The starting design was a nanobody of 122 residues set against subunit IIB of a PTS sugar transporter from Actinomycetota.

Target sequence: MKIIAVCGMGIGTSVLLKMNAEKVLETLGVSAEVQAADISKAKVDGPSADIILTTPELVYQLEKMPGKIVAIDHVFDLVEIREKLSAALS

Starting binder: QVQLAESGGGLVQAGGSLRLSCAASGRISSFFAMGWFRQAPGKERDFVAGIIWRYDIIYYADSVKGRFTITRDNYKNTLYLQMDSLKPEDTAVYYCKGVTIDYERGSASEVWGQGTLVTVSS

Backbone model:
Amino acid sequence: MKIIAVCGMGIGTSVLLKMNAEKVLETLGVSAEVQAADISKAKVDGPSADIILTTPELVYQLEKMPGKIVAIDHVFDLVEIREKLSAALS
Amino acid sequence: QVQLAESGGGLVQAGGSLRLSCAASGRISSFFAMGWFRQAPGKERDFVAGIIWRYDIIYYADSVKGRFTITRDNYKNTLYLQMDSLKPEDTAVYYCKGVTIDYERGSASEVWGQGTLVTVSS
């Protein structure tokens, strides 16, 4: 399973989202590769991803991707990320 | 590695205020992001408020929005959490976290403080 983490505020914020997603996946017992990306790389690699973990301002740029689009309002919030990733995985 | 230490916790009546401090042992601006989290007895650690340092972007959990405020003092290398209109459900150990980014590896590391207890009595 491949997940792309992409945030519109730069690669550092995408890496933060990646770290938090990895923690959530560990607690869920899910094996997945999480890749942090900027929007340009996400558009190139997105067709190969099962899930695109993003923020609300980027959803419209990614909505045509074949995988599931998961929008996170608060990148710091592991509870939100777990709830939304669990829903996408079920 | 920069270390973090929280202070300012205590016992306060409902409706009261407290200000928590998170002092860094080095340059606080070396963190990419910082945040406040809390853990009530028997609960998991919850997000309270956070800041993306470089972009000055601040997030608040919905449960504290309008009541809590993050501020900072770069001179004192300290992050603050001003907590107003406190409720009994705000009772928890409050933790400060700092995040650094390894851009070469595409990974992040975090540093936690030891926590400070806030008790809000009804």

The structures were computed, and so were the effects on binding; nothing was measured. Numbering runs sequentially along each chain, without an antibody scheme.

The binder's CDR3 lay along the target helix bearing V15, L16 and M19, and binder E110 formed a salt bridge with target K23. Binder A33, F47, I52 and Y59 surrounded target loop residue F76, while binder Y55 and I57 covered target M9. Framework E44 paired with target R82. Each variant was compared with the reference, the best design up to that point.

The first variant swapped F to L at position 32, Y to F at 55 and S to I at 107. F32 had rested on target G12 and T13, Y55 had hydrogen-bonded to the backbone of target M9, and S107 had grazed target V15. This binder was predicted to grip far worse. L32 added target L16, but F55 lacked the bonding hydroxyl, and binder G106 lost its backbone hydrogen bond to target K18. Both losses may have contributed.

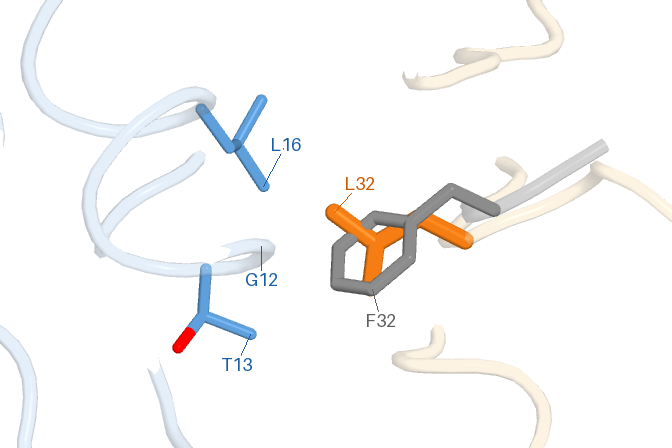
F to L at position 32 beside target G12, T13 and L16, with the old side chain gray, the new one orange and target residues blue. These views use one predicted model apiece and draw its polar contacts as dashes; some don't hold up in repeat predictions, and the text doesn't count them.

Next came Y to L at position 103, R to Y at 105 and S to Y at 109. Only Y103 had made steady contact, with target I11 and G12. Predicted affinity fell. L103 kept only I11, and neither new tyrosine found a partner, suggesting a net loss of buried surface.

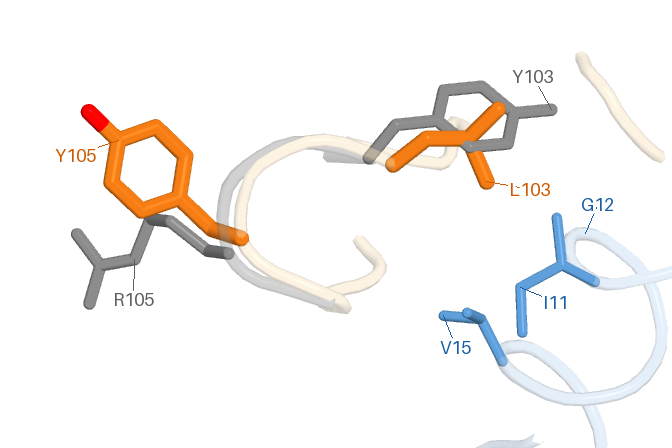
Y to L at position 103 and R to Y at 105, with target I11, G12 and V15.

Y to K at position 59 replaced a CDR2 ring lying against target H74, V75 and F76. The swap was likely detrimental to predicted binding. Lysine only brushed target D73 and H74, and binder Y60 lost its backbone hydrogen bond to H74. A flexible, charged chain probably suited this largely nonpolar patch poorly.

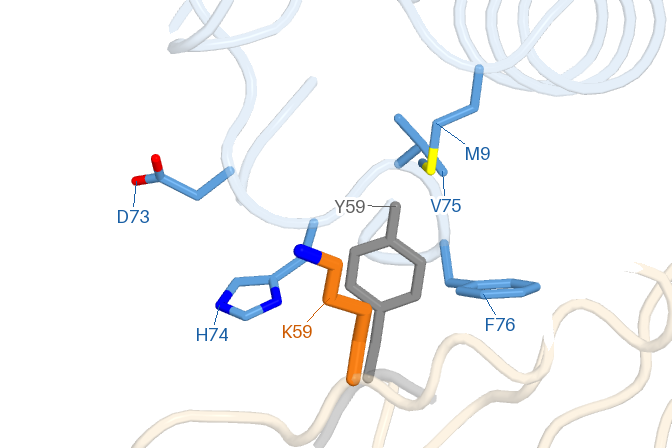
Y to K at position 59, with target H74, V75 and F76.

Y to I at position 59 put a branched hydrocarbon against the same patch. Computed affinity was lowered. I59 reached target H74 and F76 but not V75, and binder F47 and Y60 both lost their hold on H74. Nonpolar character alone was apparently insufficient.

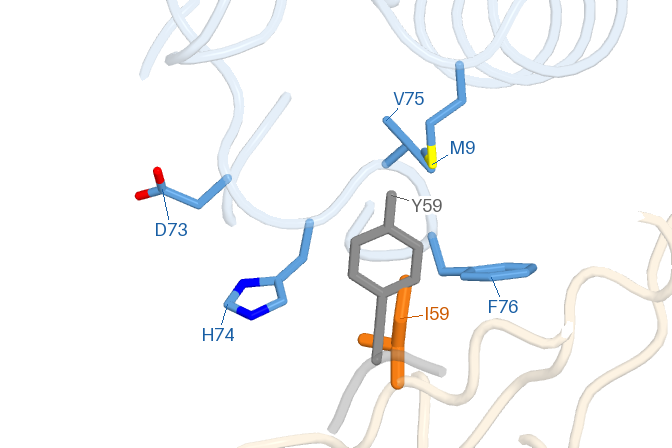
Y to I at position 59, with target H74, V75 and F76.

Another variant combined A to V at position 33, A to Y at 108 and S to T at 109. A33 had touched target F76, A108 had touched target M19, and S109 had no steady partner. Modelled binding was far looser. V33 added target L16, and Y108 added target V15 and a hydrogen bond to target E22. However, the framework lost its salt bridge to target R82 and its F47 contacts with target H74 and D77. The extra bulk may have shifted the whole binder.

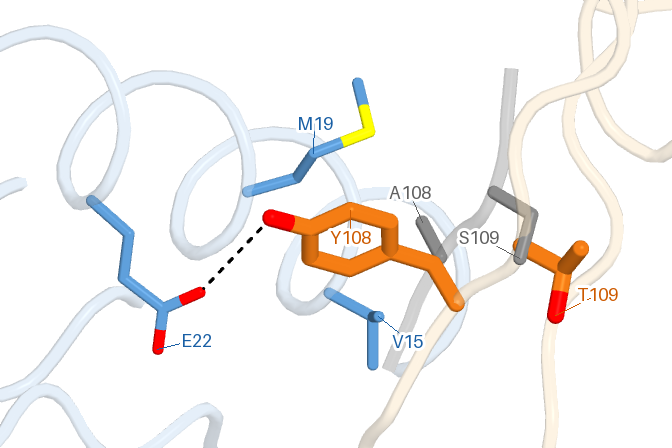
A to Y at position 108 and S to T at 109, with target V15, M19 and E22.

G to L at position 106 added a side chain where only the backbone had engaged the target, through a hydrogen bond to K18. The binder was predicted to grip better. Leucine kept that bond and settled against target I11 and V15, probably burying exposed nonpolar surface. This variant became the reference.

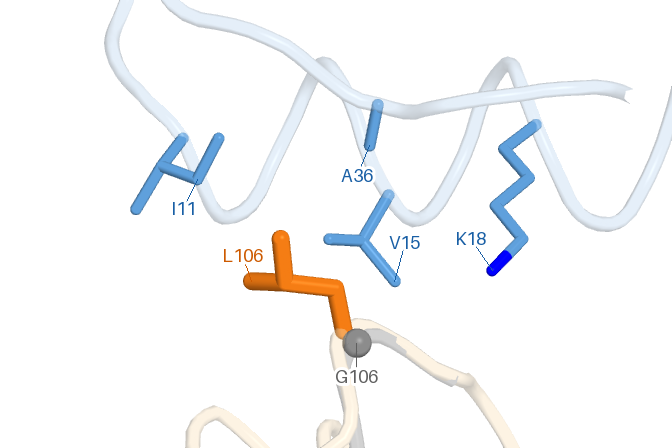
G to L at position 106, with target I11, V15 and K18.

The next swaps were F to Y at position 32, I to H at 51 and I to K at 101. F32 had covered target G12 and T13, I51 had skimmed target F76, and I101 had leaned on target V15. Predicted affinity fell steeply. No reliable binding arrangement emerged, so contacts could not explain the result.

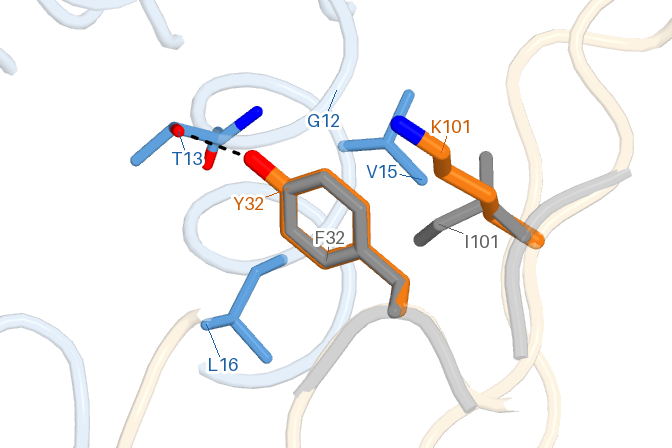
F to Y at position 32 and I to K at 101, with target G12, T13 and V15.

Y to N at position 103, L to M at 106 and S to V at 107 altered the CDR3 stretch over target I11, G12 and V15. The combination likely harmed predicted binding. M106 kept leucine's contacts and added target A36, and V107 remained marginal. N103 scarcely reached I11 and G12, making the missing ring a plausible cause.

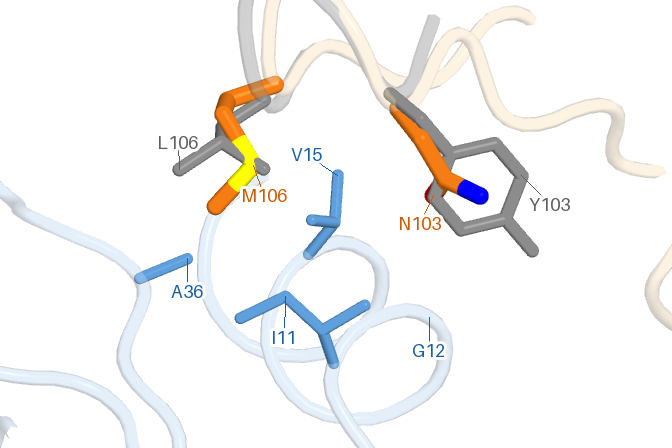
L to M at position 106 and Y to N at 103, with target I11, G12, V15 and A36.

I to A at position 52 shortened a side chain that touched target T13 and F76 in the reference. Computed affinity was lowered. Alanine only grazed F76, presumably leaving a gap beside the ring.

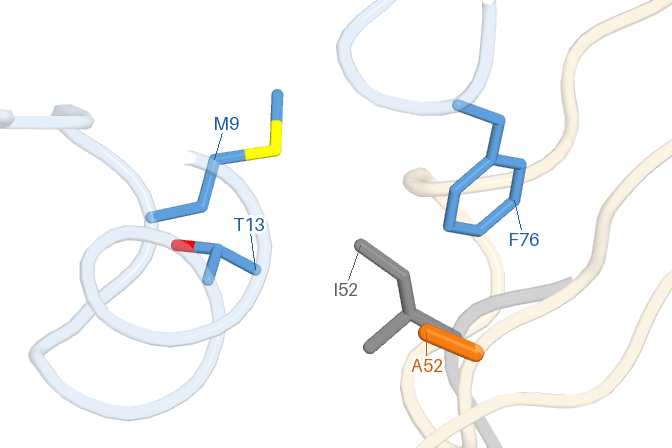
I to A at position 52, with target T13 and F76.

A further variant carried Y to F at position 55, Y to D at 103 and L to V at 106. Y55 had only skimmed target M9, while Y103 and L106 covered target I11, G12 and V15 between them. Binding was expected to be far looser. F55 met target M9 and T13, but D103 and V106 made only glancing contacts, and the backbone bond to target K18 disappeared. The loosened CDR3 probably outweighed any gain.

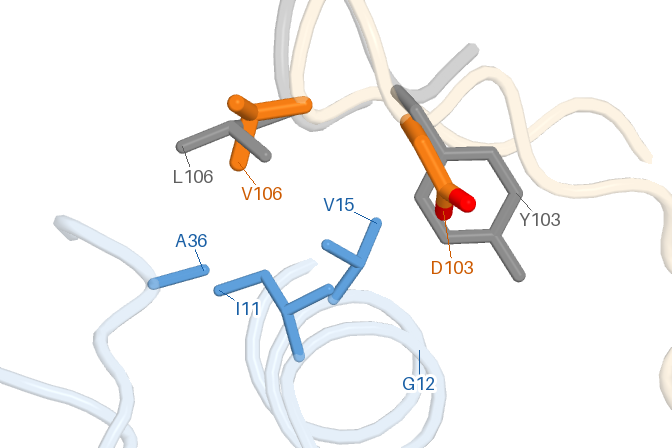
L to V at position 106 and Y to D at 103, with target I11, G12 and V15.

F to V at position 32, Y to L at 59 and R to K at 105 were tried together. F32 had lain on target G12 and T13, Y59 on target V75 and F76, and R105 lightly on target K18. The modelled grip was far worse. V32 lost T13, L59 traded V75 for target H74, and K105 had no steady partner. Binder I52 gained target M9, but binder V99 left target M19, so the cost may have been spread over several sites.

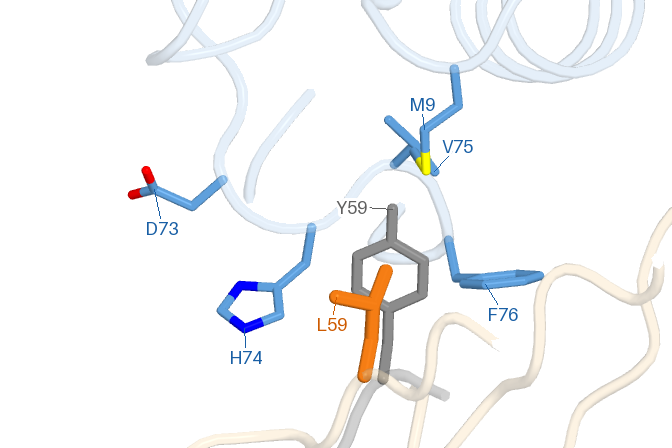
Y to L at position 59, with target H74, V75 and F76.

F to L at position 32 was then paired with Y to I at 59, replacing the rings over target G12 and T13 and over target V75 and F76. Predicted affinity fell. L32 again added target L16, while I59 exchanged V75 for target H74. The result was consistent with the earlier cost of I59 alone.

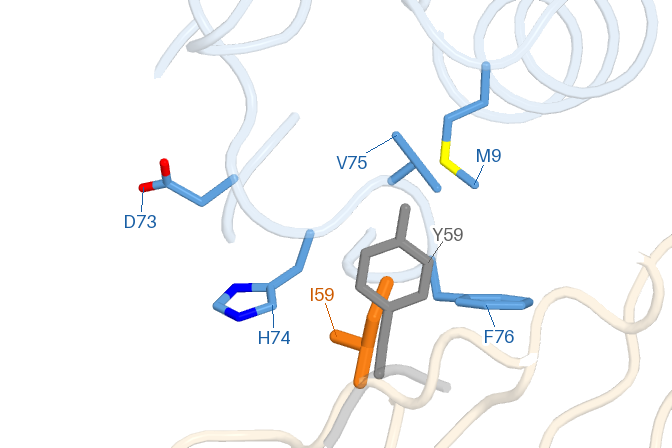
Y to I at position 59, with target H74, V75 and F76.

Next came F to H at position 32, W to I at 53 and S to T at 107. F32 had touched target G12 and T13, W53 had no steady partner, and S107 had grazed target V15. The set likely benefited predicted binding. H32 kept those contacts and hydrogen-bonded to both the backbone and side chain of T13, and binder I101 gained G12. I53 and T107 made little or no contact. A polar ring meeting threonine was a plausible explanation, although no variant isolated it. All three swaps entered the reference.

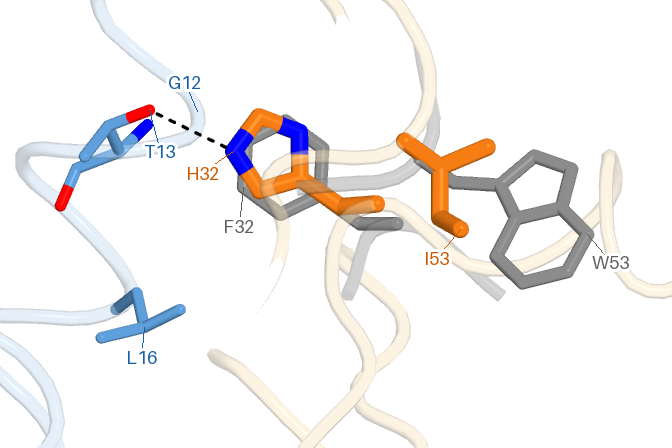
F to H at position 32 and W to I at 53, with target G12, T13 and L16.

E to D at position 110 shortened the acid that lay against target M19 and paired with target K23. Computed affinity was lowered. Both interactions persisted, so the contacts offered no explanation, though shorter reach may have strained the pairing.

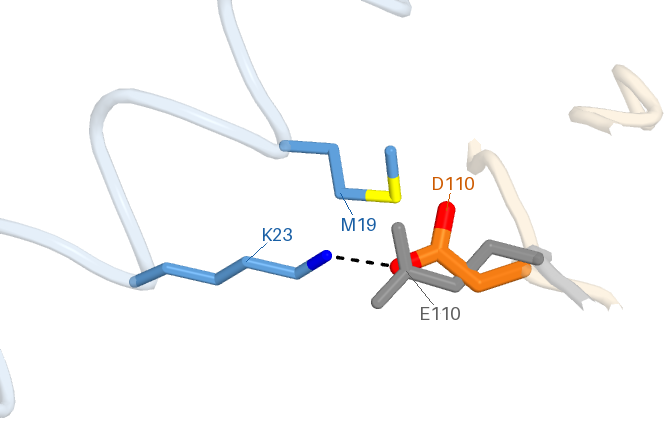
E to D at position 110, with target M19 and K23.

I to Y at position 57 accompanied Y to P at 59. I57 had touched target M9, and Y59 had spanned target M9, H74, V75 and F76. Binding was predicted to be tighter. Y57 stayed on M9, P59 retained only F76, and binder E44 gained target V79. Contacts did not readily explain this, but proline's rigidity or the larger ring at 57 may have improved the fit. Both swaps were carried into the reference.

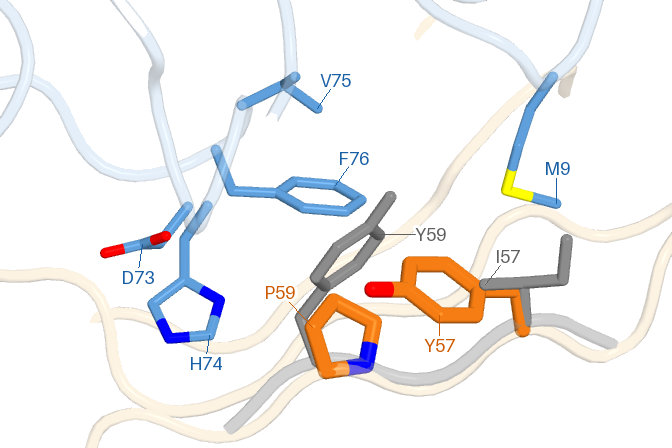
Y to P at position 59 and I to Y at 57, with target M9, H74, V75 and F76.

T to S at position 100 trimmed a residue with no steady target contact. The predicted grip was about the same. S100 also had no partner, which probably explained the tolerance, although binder F37 lost target F76 and binder E44 lost target V79. The reference kept threonine.

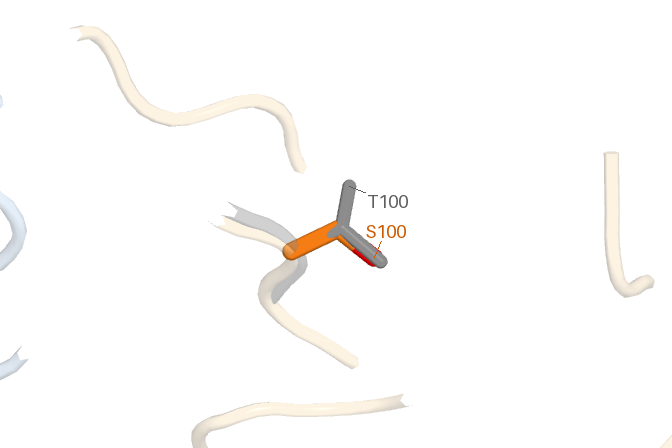
T to S at position 100, with no target residue near enough to draw.

Y to F at positions 55 and 103 was combined with E to I at 110. Y55 had touched target M9, Y103 target I11 and G12, and E110 target M19 and K23. Predicted affinity fell sharply. Both phenylalanines preserved their contacts and I110 still met M19, but the K23 salt bridge vanished, as did the contact of binder E44 with target V79. The missing charge was a likely contributor.

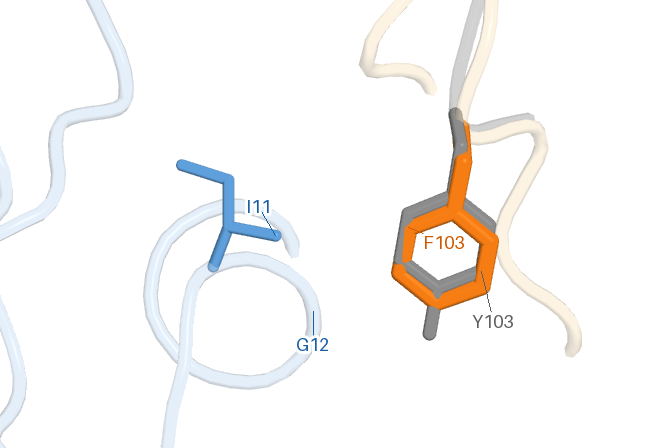
Y to F at position 103, with target I11 and G12.

I to V at position 52 and V to A at 99 shrank residues resting on target M9 and F76 and on target L16 and M19, respectively. The pair likely weakened predicted binding. V52 kept its partners, but A99 lost M19 and only brushed L16. Binder L106 regained target I11, while binder F37 lost F76. Thinner coverage of the helix probably mattered.

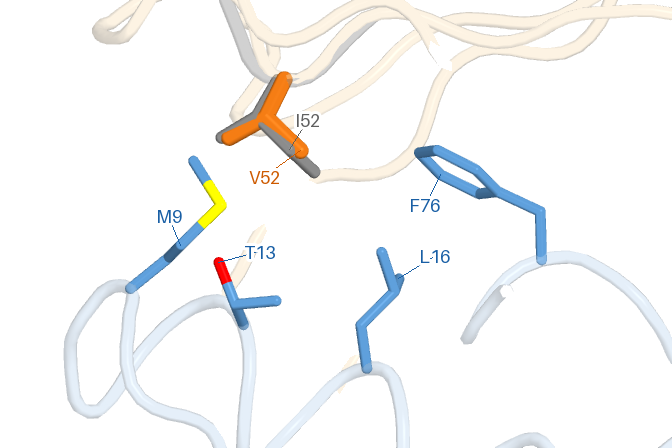
I to V at position 52, with target M9 and F76.

The best design overall carried H32, I53, Y57, P59, L106 and T107. Its interface was confidently modelled, and it was predicted to bind far better than the start.

Final binder: QVQLAESGGGLVQAGGSLRLSCAASGRISSFHAMGWFRQAPGKERDFVAGIIIRYDYIPYADSVKGRFTITRDNYKNTLYLQMDSLKPEDTAVYYCKGVTIDYERLTASEVWGQGTLVTVSS

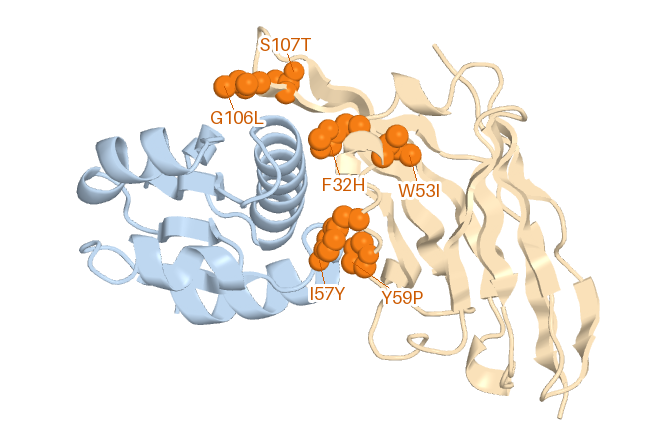
The final complex, with the target pale blue, the binder pale orange and the side chains changed from the start as orange spheres.

For this target, the predictions favored nonpolar coverage of two regions. Along the target helix, from I11 to M19, binder V99, I101, Y103 and L106 supplied it, with the clearest evidence for leucine at 106. Around target F76, binder A33, F37, F47, I52 and P59 did the same, while Y55 and Y57 covered target M9. The favored polar partners were histidine at 32 for target T13, the backbone at 106 for target K18, and glutamates at 110 and 44 for target K23 and R82.

The predictions argued against alanine at 52, aspartate at 110, and lysine or isoleucine at 59, where proline was favored only in company with Y57. Less certainly, because these swaps came in groups, they discouraged replacing the tyrosines at 55 and 103, shrinking 99 or 106, and enlarging the alanines at 33 and 108.